User: The target is an ester cyclase from Ktedonobacteraceae, possibly a single domain of the protein, and the binder is a 76-residue minibinder.

Target sequence: MSIEANKAVVQRYLEMWDTGNLDIAEEVLAPDFVDHTRPHQAPGPEGVKENIATFRSGFPDATHTVIHMIGEGDIVAFRFARRGRHKGMFAGFPPTGKEIVLTGADFLRIADGKIVELWSSQDGLNLAQQLGMPIGG

Starting binder: MSPAYAYRHRAYVVKKTEEAIATLEKLDLSAEQKEKFLRRKKVFLDLKASVPSDDQAFNNVFSILRFFRNLIAKNQ

A model of the two together, with the target as the first chain:
Amino acid sequence: MSIEANKAVVQRYLEMWDTGNLDIAEEVLAPDFVDHTRPHQAPGPEGVKENIATFRSGFPDATHTVIHMIGEGDIVAFRFARRGRHKGMFAGFPPTGKEIVLTGADFLRIADGKIVELWSSQDGLNLAQQLGMPIGG
Amino acid sequence: MSPAYAYRHRAYVVKKTEEAIATLEKLDLSAEQKEKFLRRKKVFLDLKASVPSDDQAFNNVFSILRFFRNLIAKNQ
């Protein structure tokens, strides 16, 4: 598939995140999909749906701004800022009502019109700081 | 971020994950829930010492804690 077609698959994947419409997972993810950066996540669409649902339980309005998206061969990579309001319990943190920003970058390999692998880097500690993670003491 | 601040966040996140594990071990989880719990417990135990020096280890442990807290809530 072309780089443009592969980017469109990734844009559809982001729509799943931004709307919470988890039915999109079967459309854009291979059955044997693996997130290499989340060894605890189940393979395939099911693990991705669990991840999205868990995040959106704390941030039901979460959306992504794509800063850059590039393609090379069968790889699409993008930088993002994910924004949301902390409205639900998240990792044991009671809702604060604060707006948060989680930044990161994803690399995705596409085969036969579906995402087959993902590598992600995210600034999770910065997110924890925004949520008011206690400093021990 | 200073190394001292990162260490304190590791101590908190690791401690909270250990507390969640202890809670989940007392609950009557379904066979499916038990598999999801034990798989993540194993990953947590493998990663916890790496958390202050490895952003990916921290991200994973924070994500595991998130999953564990939601699993506890489903079984309350």

What is the site like?

Model: One side is largely nonpolar, formed by target Phe90 and Ala91, a helix carrying Gly124, Leu125 and Ala128, and a loop bearing Met133. The other is more polar, with target Arg38, His40 and Glu50. Binder helix 3 spans both, while helix 1 lies near Met133 and helix 2 faces the polar side. All structures and binding outcomes here come from computation, not measurement.

User: Each design is compared with the incumbent, the best so far. What does the binder substitution Phe58Val do?

Model: Predicted binding is greatly reduced. Phe58, in helix 3, rests against target Gly124, Leu125, Ala128 and Met133. Valine is probably too short to cover that patch, though this design yields no reliable bound structure to inspect.

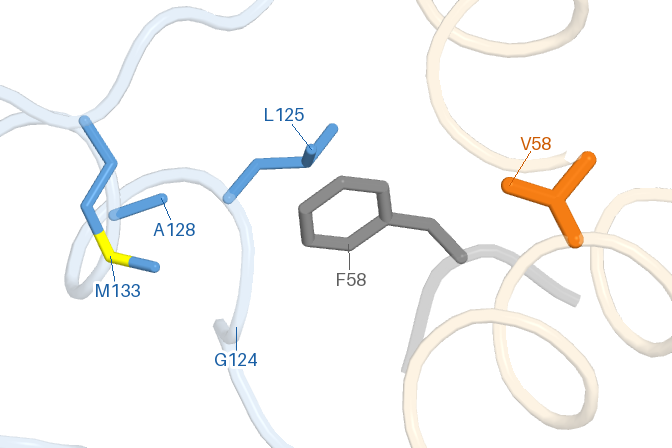
Phe58Val, with the old side chain in gray, the new one in orange, and target Gly124, Leu125, Ala128 and Met133 in blue. These views use one predicted model apiece and draw its polar contacts as dashes; the text counts only contacts that most of the models share.

User: What about Arg66Ala?

Model: It greatly improves predicted binding and becomes the incumbent. In helix 3, Arg66 hydrogen-bonds to target Asn51 and touches Thr54, Phe55, Phe90 and Ala91, but sits near the target's positively charged Arg38. Alanine keeps only the Phe90 and Ala91 contacts. Relief from charge repulsion, crowding or both seems to outweigh the losses.

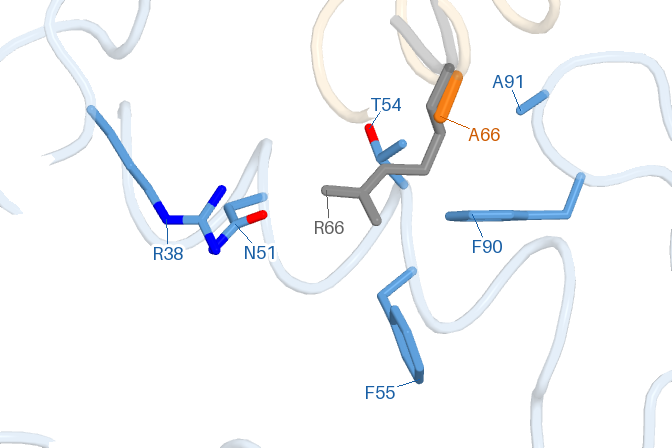
Arg66Ala with target Arg38, Asn51, Thr54, Phe55, Phe90 and Ala91.

User: With Ala66 carried forward, how does Phe58Ile fare?

Model: Predicted binding is sharply reduced. The binder can no longer be placed with confidence. Isoleucine is hydrophobic and larger than valine, so the surface around target Gly124 may need the reach and flat face of a ring.

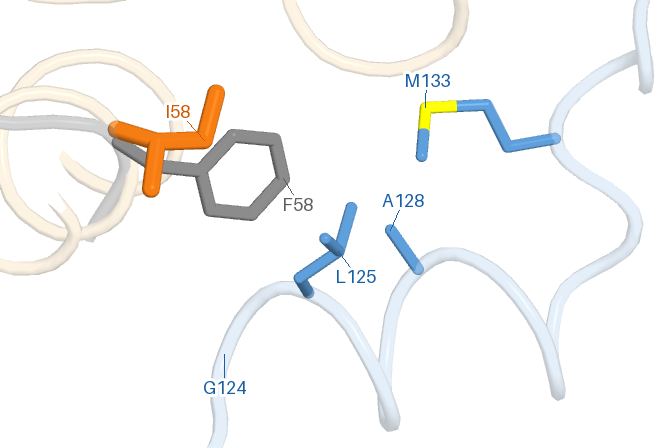
Phe58Ile with target Gly124, Leu125, Ala128 and Met133.

User: And Ile64Glu?

Model: There is a large reduction in predicted binding. Ile64, in helix 3, leans against target His40, whereas glutamate hardly reaches it. The likely cost is lost nonpolar packing, along with a charge that prefers to stay in water.

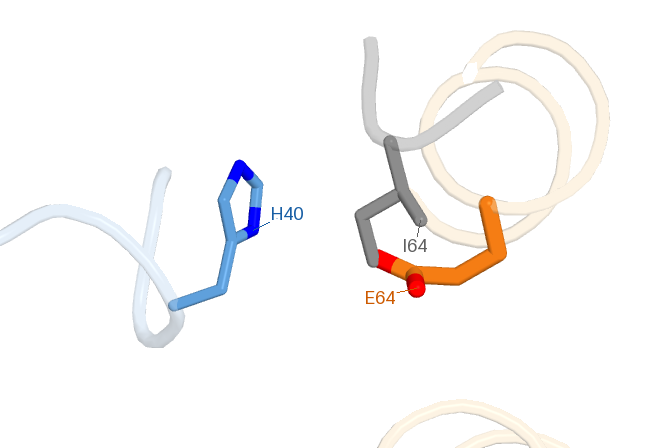
Ile64Glu beside target His40.

User: What happens with Phe62Thr?

Model: Predicted binding is reduced. From helix 3, Phe62 bridges target Phe90 and Ala91 on one side and Leu127 and Ala128 on the other. Threonine only grazes the first pair, and is probably too small and polar for this space.

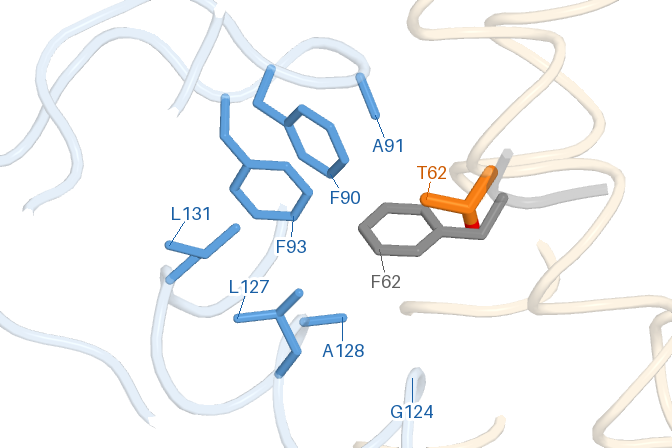
Phe62Thr among target residues including Phe90, Ala91, Leu127 and Ala128.

User: How does Arg69Tyr compare?

Model: It leaves predicted binding about the same. Either side chain at this helix 3 position lies against target Ala91 and Gly92, suggesting that the contact needs no positive charge.

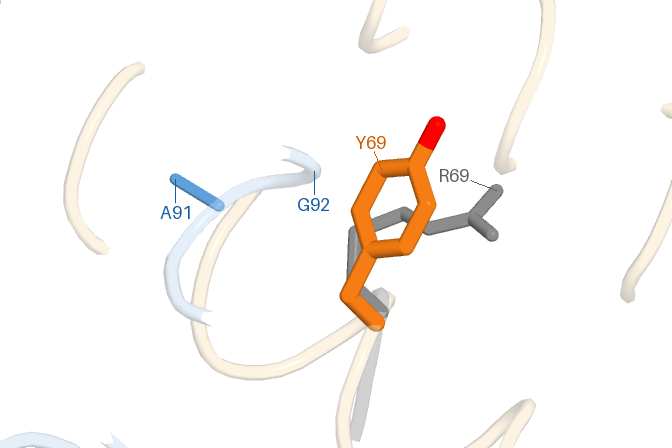
Arg69Tyr with target Ala91 and Gly92.

User: And Arg69Lys?

Model: Predicted binding is essentially unchanged, so Arg69 stays. Lysine also meets target Ala91 and Gly92, its hydrocarbon stem presumably serving as well as arginine's.

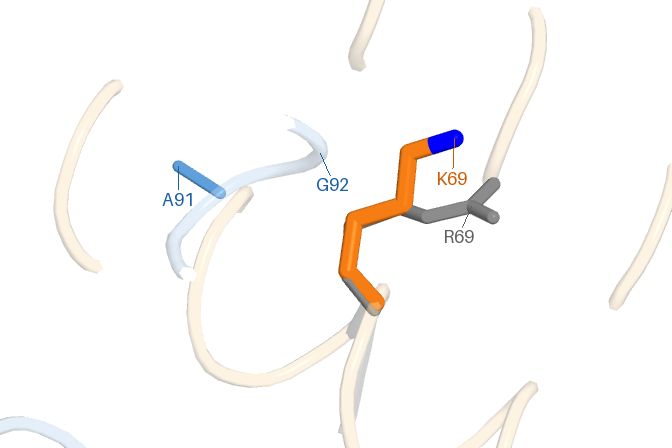
Arg69Lys with target Ala91 and Gly92.

User: What does Ala66Ile do?

Model: It strongly reduces predicted binding. Isoleucine still touches target Phe90 and Ala91, but the binder's Phe62 loses its contact with Phe90. A bulky, branched residue may disturb the packing one helical turn away. Since isoleucine is neutral, charge alone seems unlikely to explain the preference for alanine.

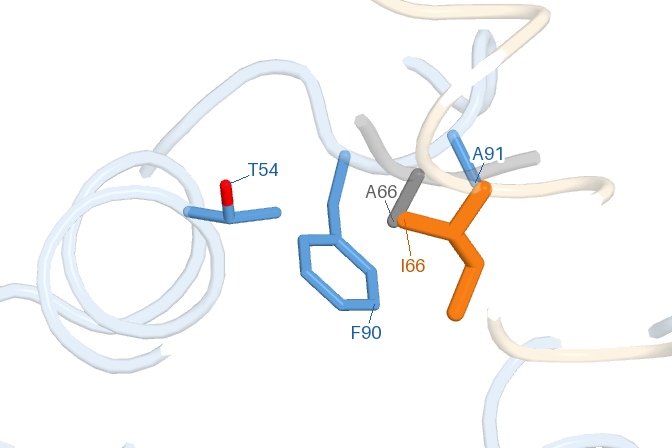
Ala66Ile with target Thr54, Phe90 and Ala91.

User: How does Phe58Val fare now that the incumbent has Ala66?

Model: Once more, predicted binding is greatly reduced. Without the ring against target Gly124, Leu125, Ala128 and Met133, no dependable complex emerges. Ala66 apparently cannot compensate.

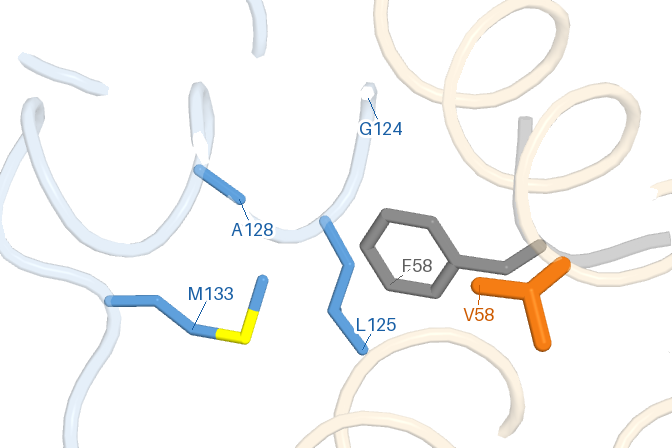
Phe58Val with target Gly124, Leu125, Ala128 and Met133.

User: What about Asn59Leu?

Model: This design shows reduced predicted binding. Asn59, in helix 3, hydrogen-bonds to the target backbone at Gln122 and Gly124. Leucine is similar in size and touches Gln122, but its side chain cannot make those bonds, which probably explains the decline.

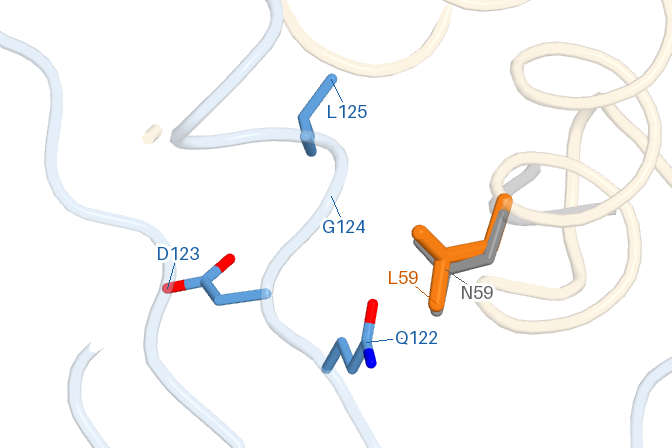
Asn59Leu with target Gln122, Asp123, Gly124 and Leu125.

User: And Asn59Val?

Model: Predicted binding is reduced here too. Valine makes only marginal contact with target Gln122 and Gly124, and the hydrogen bonds are gone. Both replacements suggest that this stretch of backbone needs a polar partner.

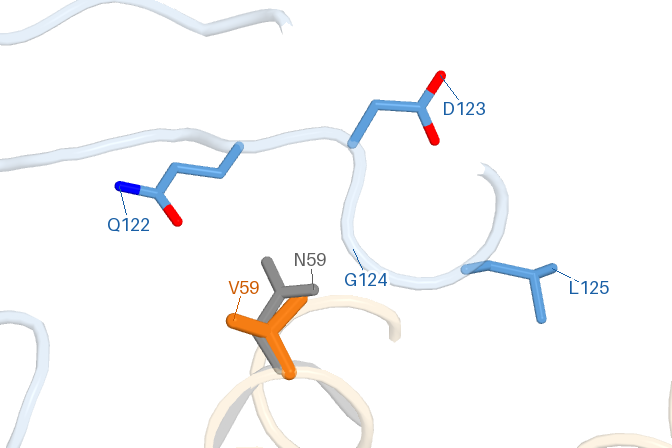
Asn59Val with target Gln122, Duplicate-free neighbors Asp123 and Gly124, and Leu125.

User: What is the effect of Phe62Leu?

Model: Predicted binding holds roughly level, and Phe62 is kept. Leucine just brushes target Ala91, Gly124 and Ala128, so the contacts do not explain why it matches the ring. Its greater size and hydrophobicity may be what separates it from threonine.

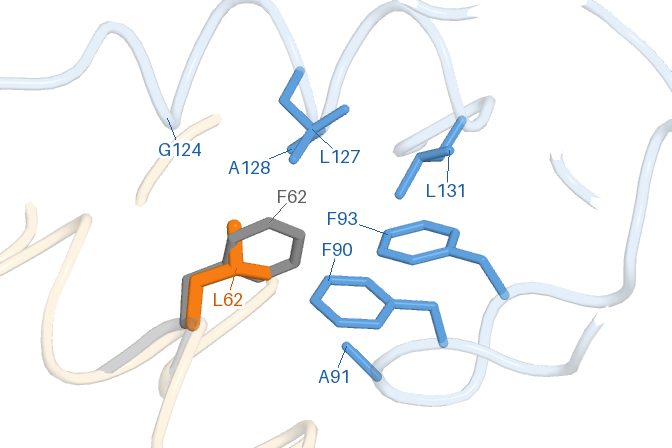
Phe62Leu among target residues including Phe90, Ala91, Gly124 and Ala128.

User: How about Tyr5Thr, in helix 1?

Model: There is no appreciable change in predicted binding. Tyrosine and threonine both touch target Gly136, so the ring appears dispensable in this incumbent. Tyr5 remains.

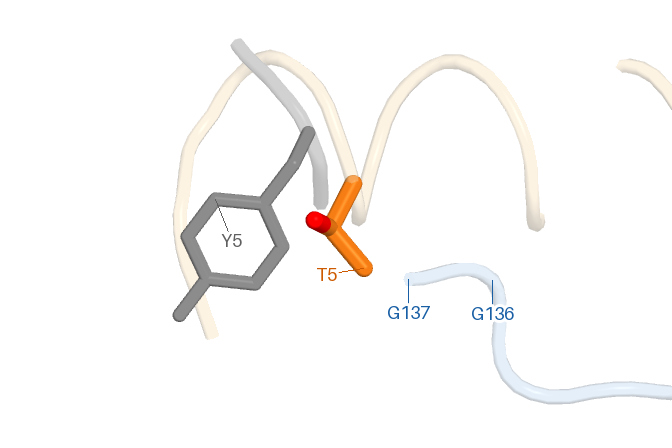
Tyr5Thr with target Gly136 and Gly137.

User: What does His9Ile do?

Model: Predicted binding is improved, making this design the incumbent. His9, in helix 1, contacts target Leu125, Met133 and Ile135, while isoleucine contacts Leu125, Gln129 and Met133. A fully nonpolar side chain plausibly suits the leucine and methionine better. Binder Tyr5 also gains a hydrogen bond to the target backbone at Met133, so shifts nearby may contribute.

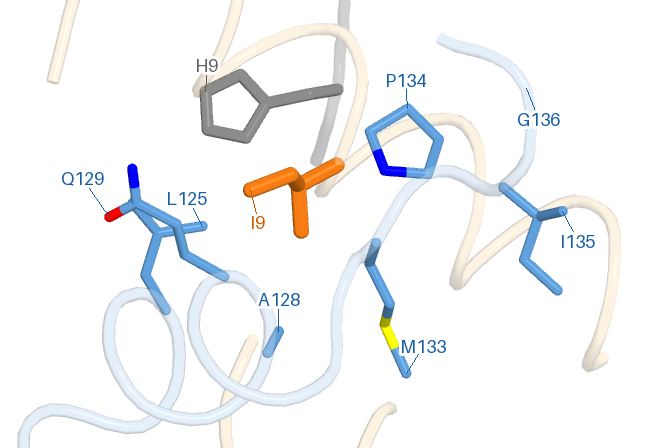
His9Ile among target residues including Leu125, Gln129, Met133 and Ile135.

User: With Ile9 and Ala66 in place, what about Arg40Tyr?

Model: Predicted binding is about unchanged, and Arg40 stays. In helix 2, the arginine rests on target His40 and forms a salt bridge with Glu50. Tyrosine keeps the His40 contact and hydrogen-bonds to Glu50, apparently an adequate exchange.

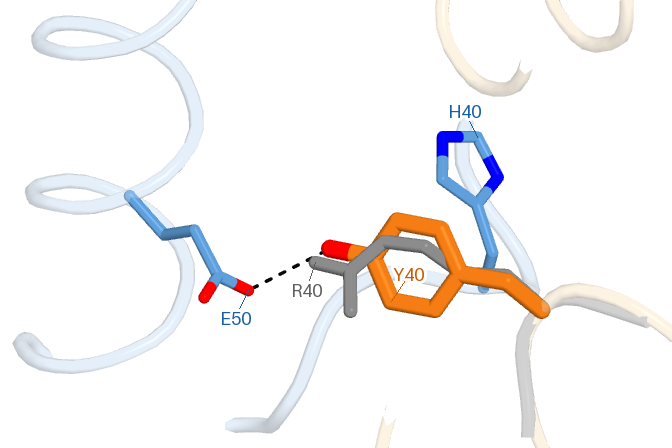
Arg40Tyr with target His40 and Glu50.

User: And Arg40Glu?

Model: That reduces predicted binding. Glutamate still touches target His40, but the salt bridge disappears, and its negative charge may repel Glu50. The neighboring binder residue Arg39 also loses its hydrogen bond to the His40 backbone.

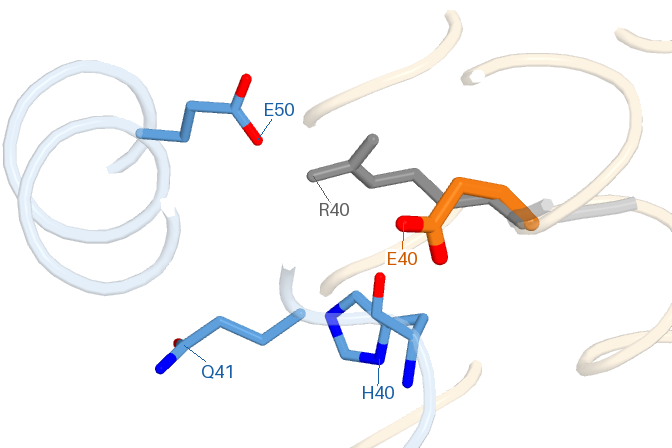
Arg40Glu with target His40, Gln41 and Glu50.

User: What happens with Ser63Gly?

Model: It makes little difference to predicted binding and is not kept. Ser63, in helix 3, only skims target His40 in the incumbent, and glycine has no consistent contact, so there seems little to lose.

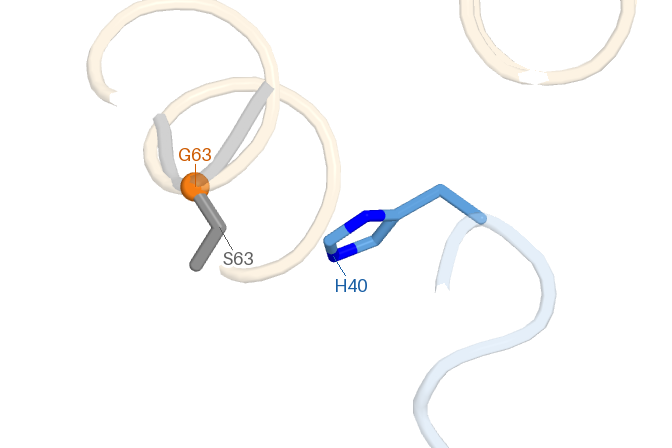
Ser63Gly near target His40.

User: How does Gln56Asn fare?

Model: Predicted binding stays much the same, so the incumbent stands. Gln56, in helix 3, lies against target Thr37, while the shorter asparagine hydrogen-bonds to that residue's backbone. The two interactions appear comparable in value.

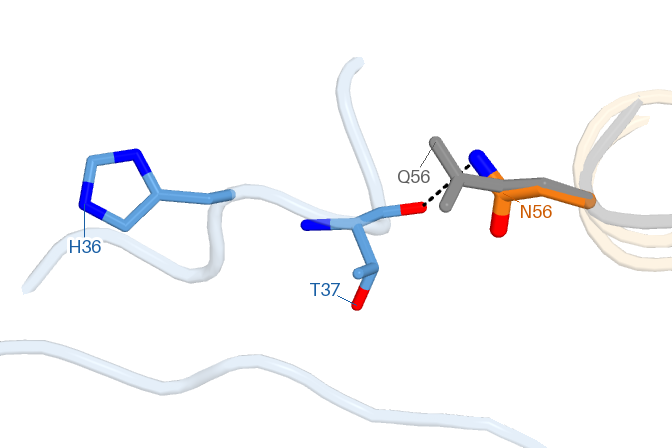
Gln56Asn with target His36 and Thr37.

User: Which design ranks highest overall?

Model: It is His9Ile/Arg66Ala, with greatly improved predicted binding over the start and a confidently modelled interface.

Its sequence is: MSPAYAYRIRAYVVKKTEEAIATLEKLDLSAEQKEKFLRRKKVFLDLKASVPSDDQAFNNVFSILAFFRNLIAKNQ

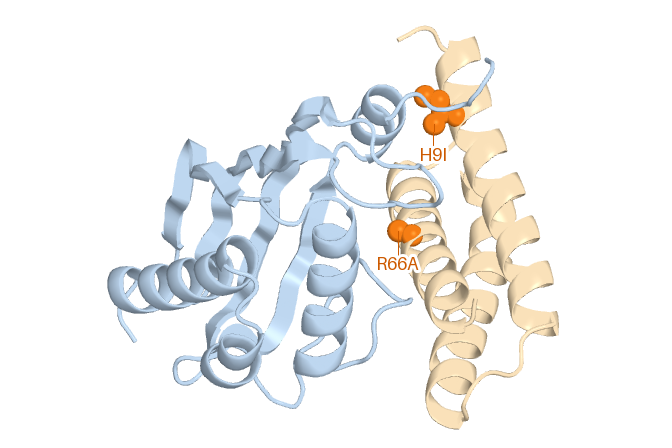
The whole final complex, with the target in pale blue, the binder in pale orange and the His9Ile/Arg66Ala side chains as orange spheres.

User: What does this target want from a binder?

Model: The predictions favor an interface carried by binder helix 3. Phe58 supplies a ring for the surface around target Gly124, Asn59 supplies hydrogen bonds to the target backbone, and Ile64 gives target His40 a nonpolar partner. Position 62 does well with a sizeable hydrophobic residue, phenylalanine or leucine, while position 66 does best with small, neutral alanine.

On the other helices, they favor isoleucine at 9, against target Leu125 and Met133, and a residue at 40 that can bond to target Glu50, such as arginine or tyrosine. Binder positions 5, 56, 63 and 69 tolerate the substitutions tried.

The predictions argue against valine or isoleucine at 58, nonpolar replacements at 59, threonine at 62, glutamate at 40 or 64, and bulk at 66, whether charged or neutral.